Engineer: The target is FabZ, a 3-hydroxyacyl-[acyl-carrier-protein] dehydratase from Streptomyces.

Target sequence: MSAASPLGDLELIRTGPKGAVGAFNAPEDGPVMAGHYPGFPVLPGVFLIEAADRTVRQWAKDSPAEPSGEVELVAMDRCRFHRPVFPGDRVRADVTVADNAAGLLFKAAIATNRGKVADIRLRYRVRDGRDQEEGTS

Starting minibinder: DELIRRVMVLVFGSGDAEFPNYRAISLPEALVLILRDVIRELEARGDDSPEVRRALRELREFLEYYEEQARARRQ

Folding the sequences together gives this model.
């Protein structure tokens, strides 16, 4: 498997104070789909979790409530999958923020045109300003 | 069987599973920890079926990928 994500680039559909929606295209073929699994190619679940995380990180970069533009993952709670993602499907990751005592909880609803794919819960904390100010440049 | 549920989620994107809290600063690092645990437990069962061997191959490929992503992020 190559170092590049099989999902390719994130297309930001919407972002706002409560979260964001990112879109990705599941590959039509290639080593991920061909090797997983002959006769029933589906996108592995790890990449759908990655889609959720990348959408949260894009939200953080764009959010006025997040001055550093970066978040750190603290925990991955629960992943629940309802439908597979097939080659060529357009995948939407709708991530919604909820505060809690320990940081930012994001609930990710993953879907395609076939319906709901997954519910994923990721917990983040905001990176302090020290991280973006480690150099003058 | 929570081990099998985790395998189904990670490899097939199917079913549901709980993952323990990890002290991870990034998703690649969290997935490395999870994948290492799942691989170790699955190997310990000694199941030599073709399905388990294929799942282990997939999990090891994912582990290698996310190990590299975790290293690249630190640089």
């Amino acid at each position: 498997m190559s170092a590049a994500s099989p999902l390719g680039d994130l297309e930001l559909i919407r972002t706002g104070p409560k979260g964001a929606v990112g879109a990705f295209n599941a590959p039509e073929d290639g080593p991920v789909m061909a090797g997983h699994y002959p006769g029933f190619p589906v996108l592995p679940g790890v990449f759908l979790i990655e889609a959720a995380d990348r959408t949260v990180r894009q939200w953080a970069k764009d959010s006025p409530a997040e001055p550093s533009g970066e978040v750190e993952l603290v925990a991955m709670d629960r992943c629940r999958f309802h439908r597979p993602v097939f080659p060529g499907d357009r995948v939407r990751a709708d991530v919604t923020v909820a505060d809690n005592a320990a940081g930012l909880l994001f609930k990710a609803a993953i879907a395609t045109n076939r319906g709901k794919v997954a519910d994923i819960r990721l917990r983040y904390r905001v990176r302090d300003g020290r991280d973006q100010e480690e150099g003058t440049s | 069987d929570e081990l099998i549920r985790r395998v189904m989620v990670l490899v097939f994107g199917s079913g549901d599973a709980e993952f323990p809290n990890y002290r991870a600063i990034s998703l690649p690092e969290a997935l490395v920890l999870i994948l290492r645990d799942v691989i170790r437990e699955l190997e310990a069962r000694g199941d030599d079926s073709p399905e388990v061997r294929r799942a282990l191959r997939e999990l090891r490929e994912f582990l290698e990928y996310y190990e590299e992503q975790a290293r690249a992020r630190r640089q």

Analyst: All structures and binding effects here are computed, and would need confirming by experiment.

Engineer: The first trial is R73Y. The binder's R73, in helix 3, sits near the target's similarly charged R57. Is predicted binding tightened or loosened?

Analyst: Seemingly neither. Tyrosine removes the repulsion but only grazes target R57 and E70, and binder Q69 loses a hydrogen bond. The starting sequence remains the working design.

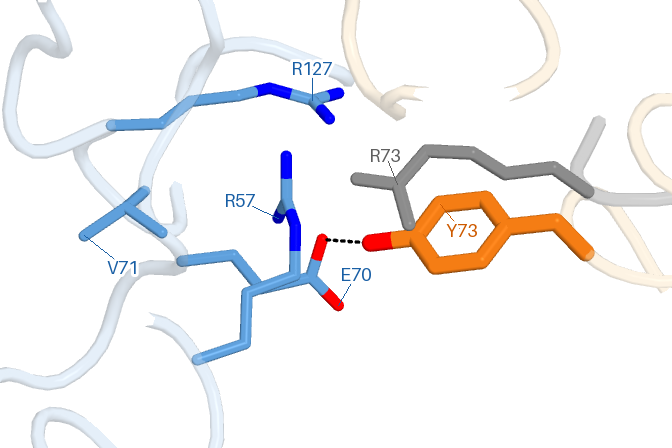
R73Y near target R57 and E70, with the old side chain gray, the new one orange and target residues blue. Each close-up shows one of several predicted models, with close polar atoms joined by dashes; the text goes by what most predictions agree on, which may be fewer bonds.

Engineer: Binder Y65, in helix 3, rests against target A3, A4 and F47 and hydrogen-bonds to the S5 backbone. Might Y65Q be expected to bind more poorly?

Analyst: Yes, poorer binding is expected. Glutamine just brushes F47, probably lacking the broad ring needed to cover it.

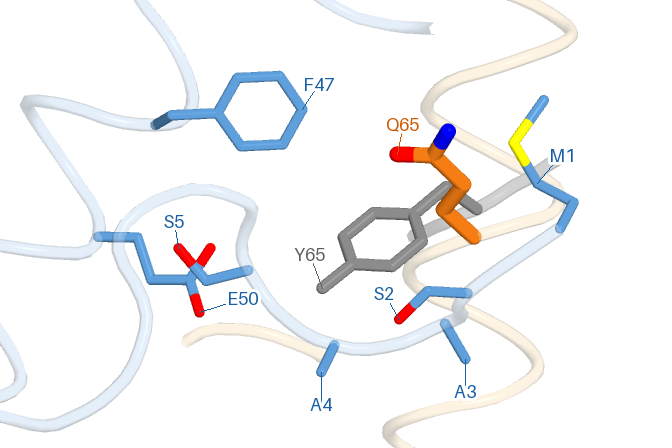
Y65Q with target A3, A4, S5 and F47.

Engineer: The binder's loop residue E18 lightly contacts target D77 and R78. True or false: E18K weakens predicted binding.

Analyst: False; it looks just as good. Lysine lies against D77, but with both charges nearby, reversal may trade one attraction for another.

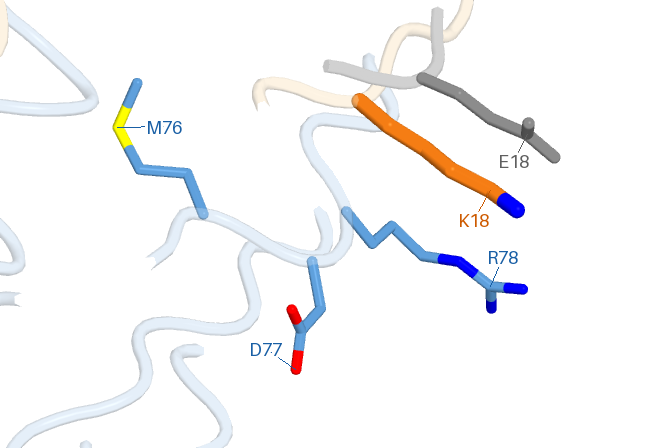
E18K beside target D77 and R78.

Engineer: Binder L27, in helix 2, nestles against target I49, E50, D53 and L73. Is L27I predicted to bind more tightly, and so worth synthesizing?

Analyst: No, it is predicted to bind far worse. Isoleucine keeps E50 and D53 but loses the hydrophobic I49 and L73. Branching nearer the backbone may spoil the fit.

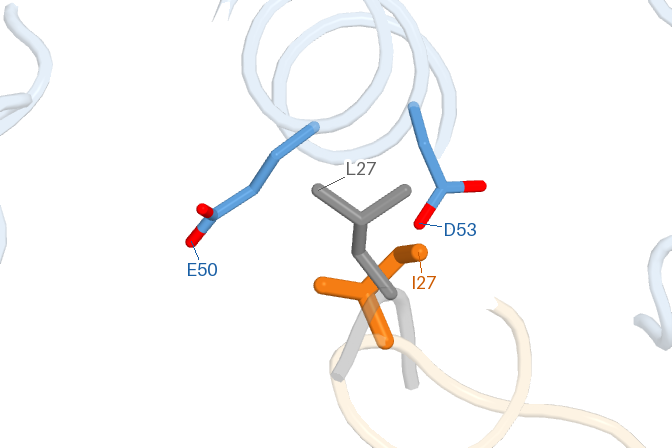
L27I at target E50 and D53, with the old binder overlaid on the new pose.

Engineer: The binder's loop residue S14 skims target F81. Does S14F make predicted binding less effective?

Analyst: Yes, by prediction. The ring only brushes target F81 and H82, and binder Y65 loses its hydrogen bond. The bulk apparently finds no pocket.

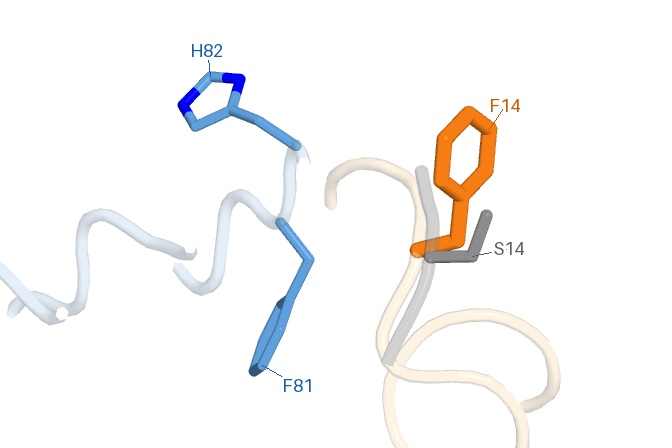
S14F near target F81 and H82.

Engineer: Binder F62, in helix 3, covers target P44, V46 and F47. Does F62H tighten or loosen modelled binding?

Analyst: The model says it loosens. Histidine keeps those neighbors, but its polar ring likely suits this greasy patch less well.

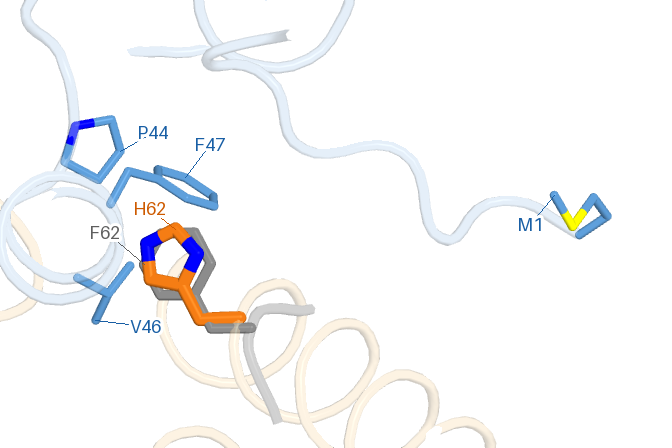
F62H against target P44, V46 and F47.

Engineer: Binder F12, in helix 1, leans on target Y37. Is poorer binding expected from F12Y?

Analyst: No, predicted binding is similar. Tyrosine preserves the contact, and its hydroxyl seems to add little.

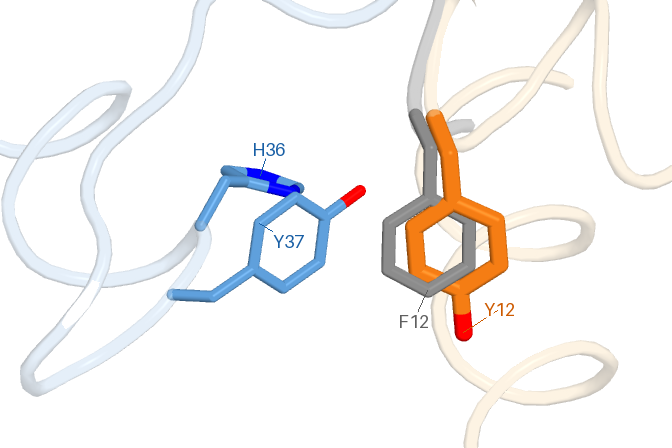
F12Y with target H36 and Y37.

Engineer: The binder's loop residue Y22 grazes target V74 and A75. True or false: with Y22F, it is predicted to bind less well than the working design.

Analyst: False; it is expected to bind better, and this becomes the working design. Phenylalanine settles against target L73, V74, A75 and M76, with a backbone hydrogen bond to V74. Shedding the hydroxyl plausibly lets the ring lie closer to this hydrophobic strand.

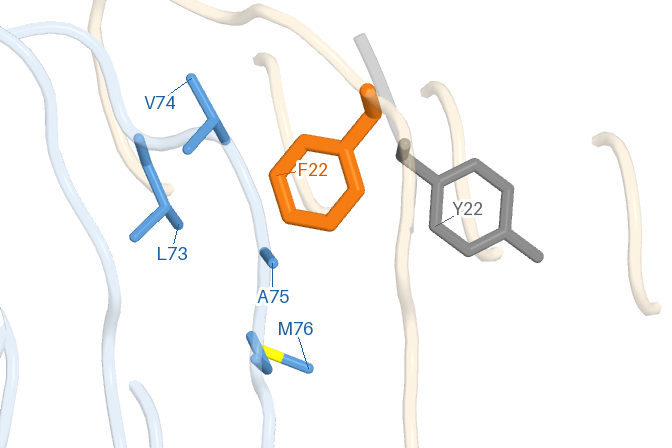
Y22F along target L73 through M76.

Engineer: The binder's loop residue G13 lies just within reach of target G45 and F81. Judging by predicted affinity, is G13R worth making?

Analyst: No, predicted binding is much worse. Arginine reaches target V42, but the loop may need glycine's small size or backbone freedom.

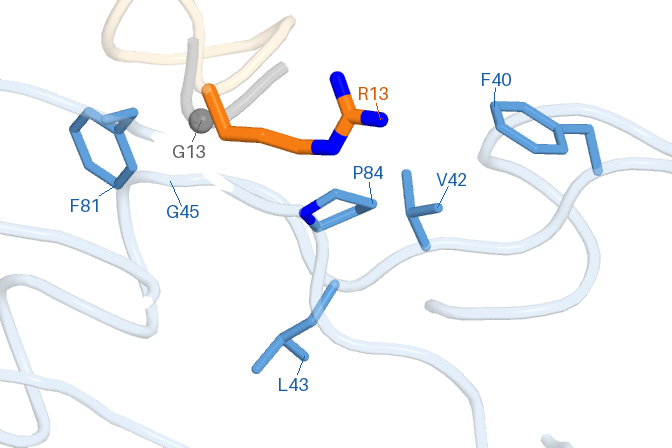
G13R among target V42, G45 and F81.

Engineer: The binder's loop residue A24 makes a backbone hydrogen bond with target L73. Is A24E expected to make the binder less effective?

Analyst: Yes, far less in the model. Glutamate forms a salt bridge with target R125 but sits against the negative E72. Binder I25 takes over the L73 bond, while binder F19 and N21 lose backbone bonds to target M76 and V74. The loop appears to slip out of alignment.

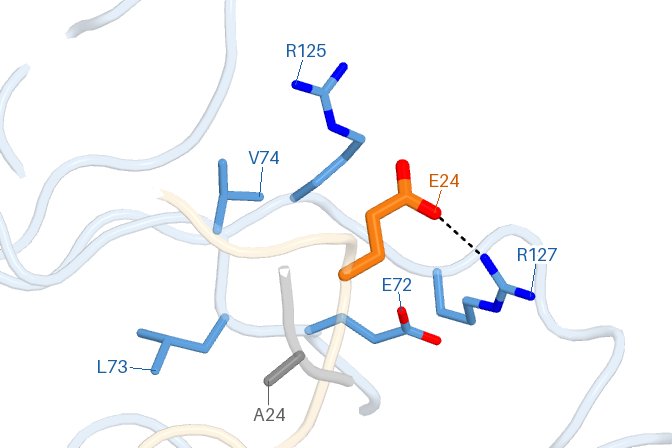
A24E near target E72 and R125, with the old binder overlaid on the new pose.

Engineer: Binder F62 now touches target H36 as well as P44, V46 and F47. Does F62L tighten or loosen predicted binding?

Analyst: Neither, apparently. Leucine keeps all but H36, and binder L31 gains contact with V46. Together with the histidine result, this suggests hydrophobicity matters more here than aromaticity.

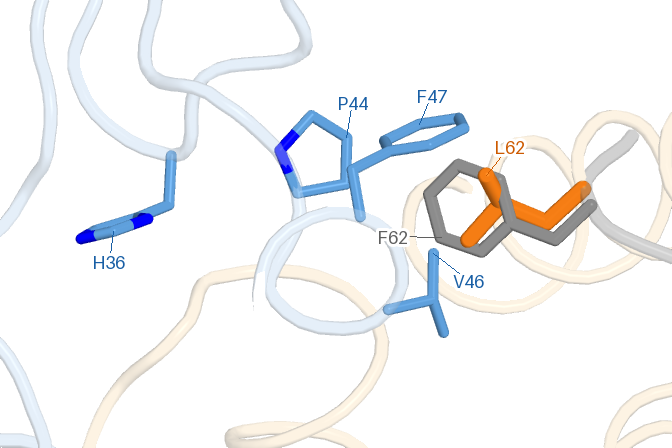
F62L with target H36, P44, V46 and F47.

Engineer: In the current working design, binder Y65 rests on target F47. Might Y65Q be expected to bind more poorly in this setting?

Analyst: Yes, much poorer binding is expected. Glutamine only skims target A3, A4 and F47, and binder Y66 also loses F47. The tyrosines may support each other there.

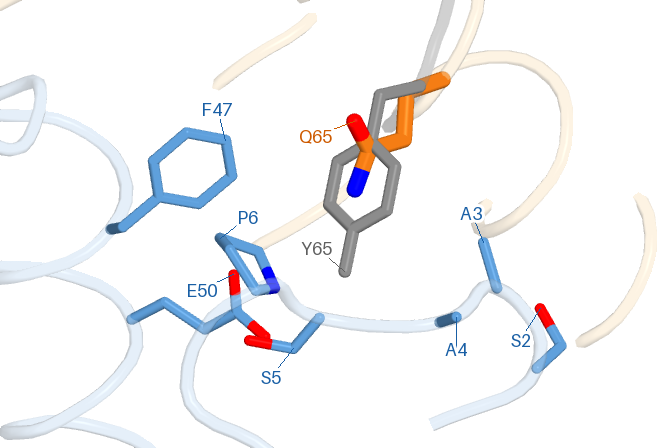
Y65Q near target A3, A4 and F47.

Engineer: Binder L10, in helix 1, touches target V46 and makes backbone hydrogen bonds with G45 and V46. True or false: L10I reduces predicted affinity.

Analyst: True, and by a lot. Isoleucine retains V46 but loses the G45 bond. Its branching may distort the backbone where the helix ends.

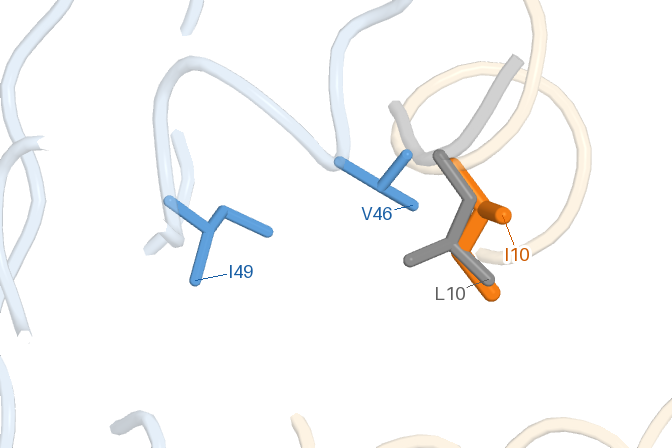
L10I beside target V46 and I49.

Engineer: Binder E58, in helix 3, touches and hydrogen-bonds to target H36. Going by predicted binding, does E58A merit synthesis?

Analyst: Likely yes; predicted binding improves, so it joins Y22F in the working design. Alanine merely grazes target Y37, while binder Y65 gains contact with target M1, and binder E61 hydrogen-bonds to H36. The glutamate at 58 may be dispensable, though the contacts don't clearly explain the gain.

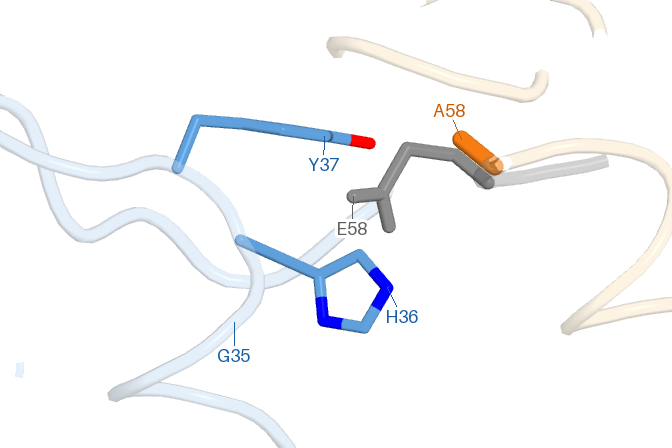
E58A near target H36 and Y37.

Engineer: The binder's loop residue D16 lies against target R80. Does D16E make computed binding less effective?

Analyst: No, it is predicted to be equally effective. The longer glutamate forms salt bridges with target R78 and R80, but water may compete for these charges.

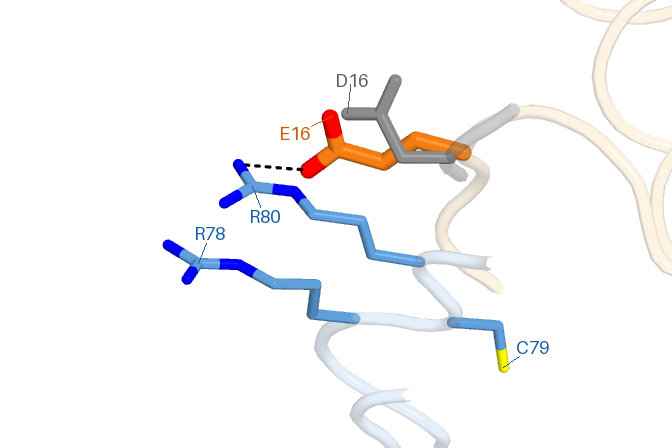
D16E with target R78 and R80.

Engineer: The binder's loop residue I25 brushes target R57, E70, V71, E72 and R127. Is I25D expected to tighten or loosen binding?

Analyst: Neither, going by the prediction. Aspartate pairs with target R127 but approaches E72, so attraction and repulsion may cancel.

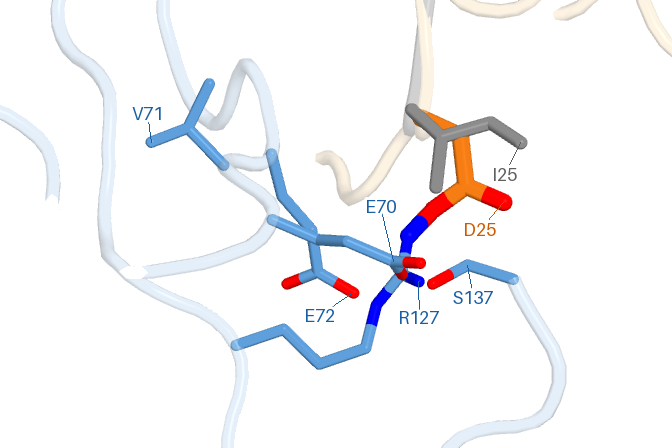
I25D near target E72 and R127.

Engineer: Which design comes out best overall?

Analyst: The one carrying Y22F and E58A, predicted to bind far better than the start, with a confidently modelled interface.

Final sequence: DELIRRVMVLVFGSGDAEFPNFRAISLPEALVLILRDVIRELEARGDDSPEVRRALRALREFLEYYEEQARARRQ

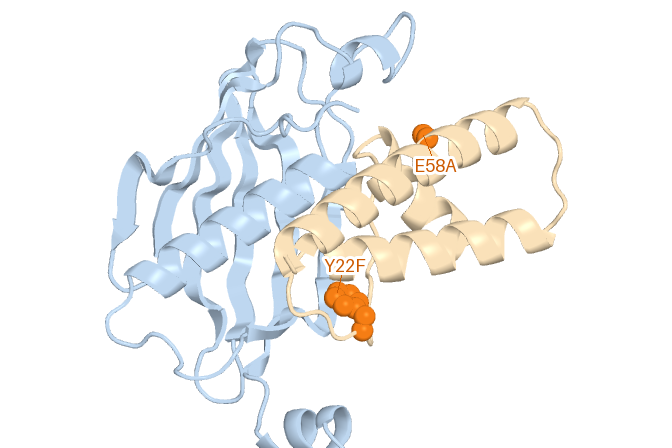
The final complex, with the target pale blue, the binder pale orange and the side chains at Y22F and E58A as orange spheres.

Engineer: What does this target want from a binder?

Analyst: The predictions favor a loop running along the target's strand from L73 to F81, held by backbone hydrogen bonds from binder G15, A17, F19, N21, F22 and A24. In that loop they prefer phenylalanine at 22 and the small residues G13, S14 and A24.

Around target P44, V46 and F47, they favor hydrophobic cover: binder L10, phenylalanine or leucine at 62, and tyrosine at 65. Near target Y37, either phenylalanine or tyrosine serves at binder position 12, and alanine beats glutamate at 58.

They argue against isoleucine at binder positions 10 and 27, histidine at 62 and glutamine at 65. New salt bridges bring no predicted gain in these trials, and the one at 24 comes with a loss of backbone pairing.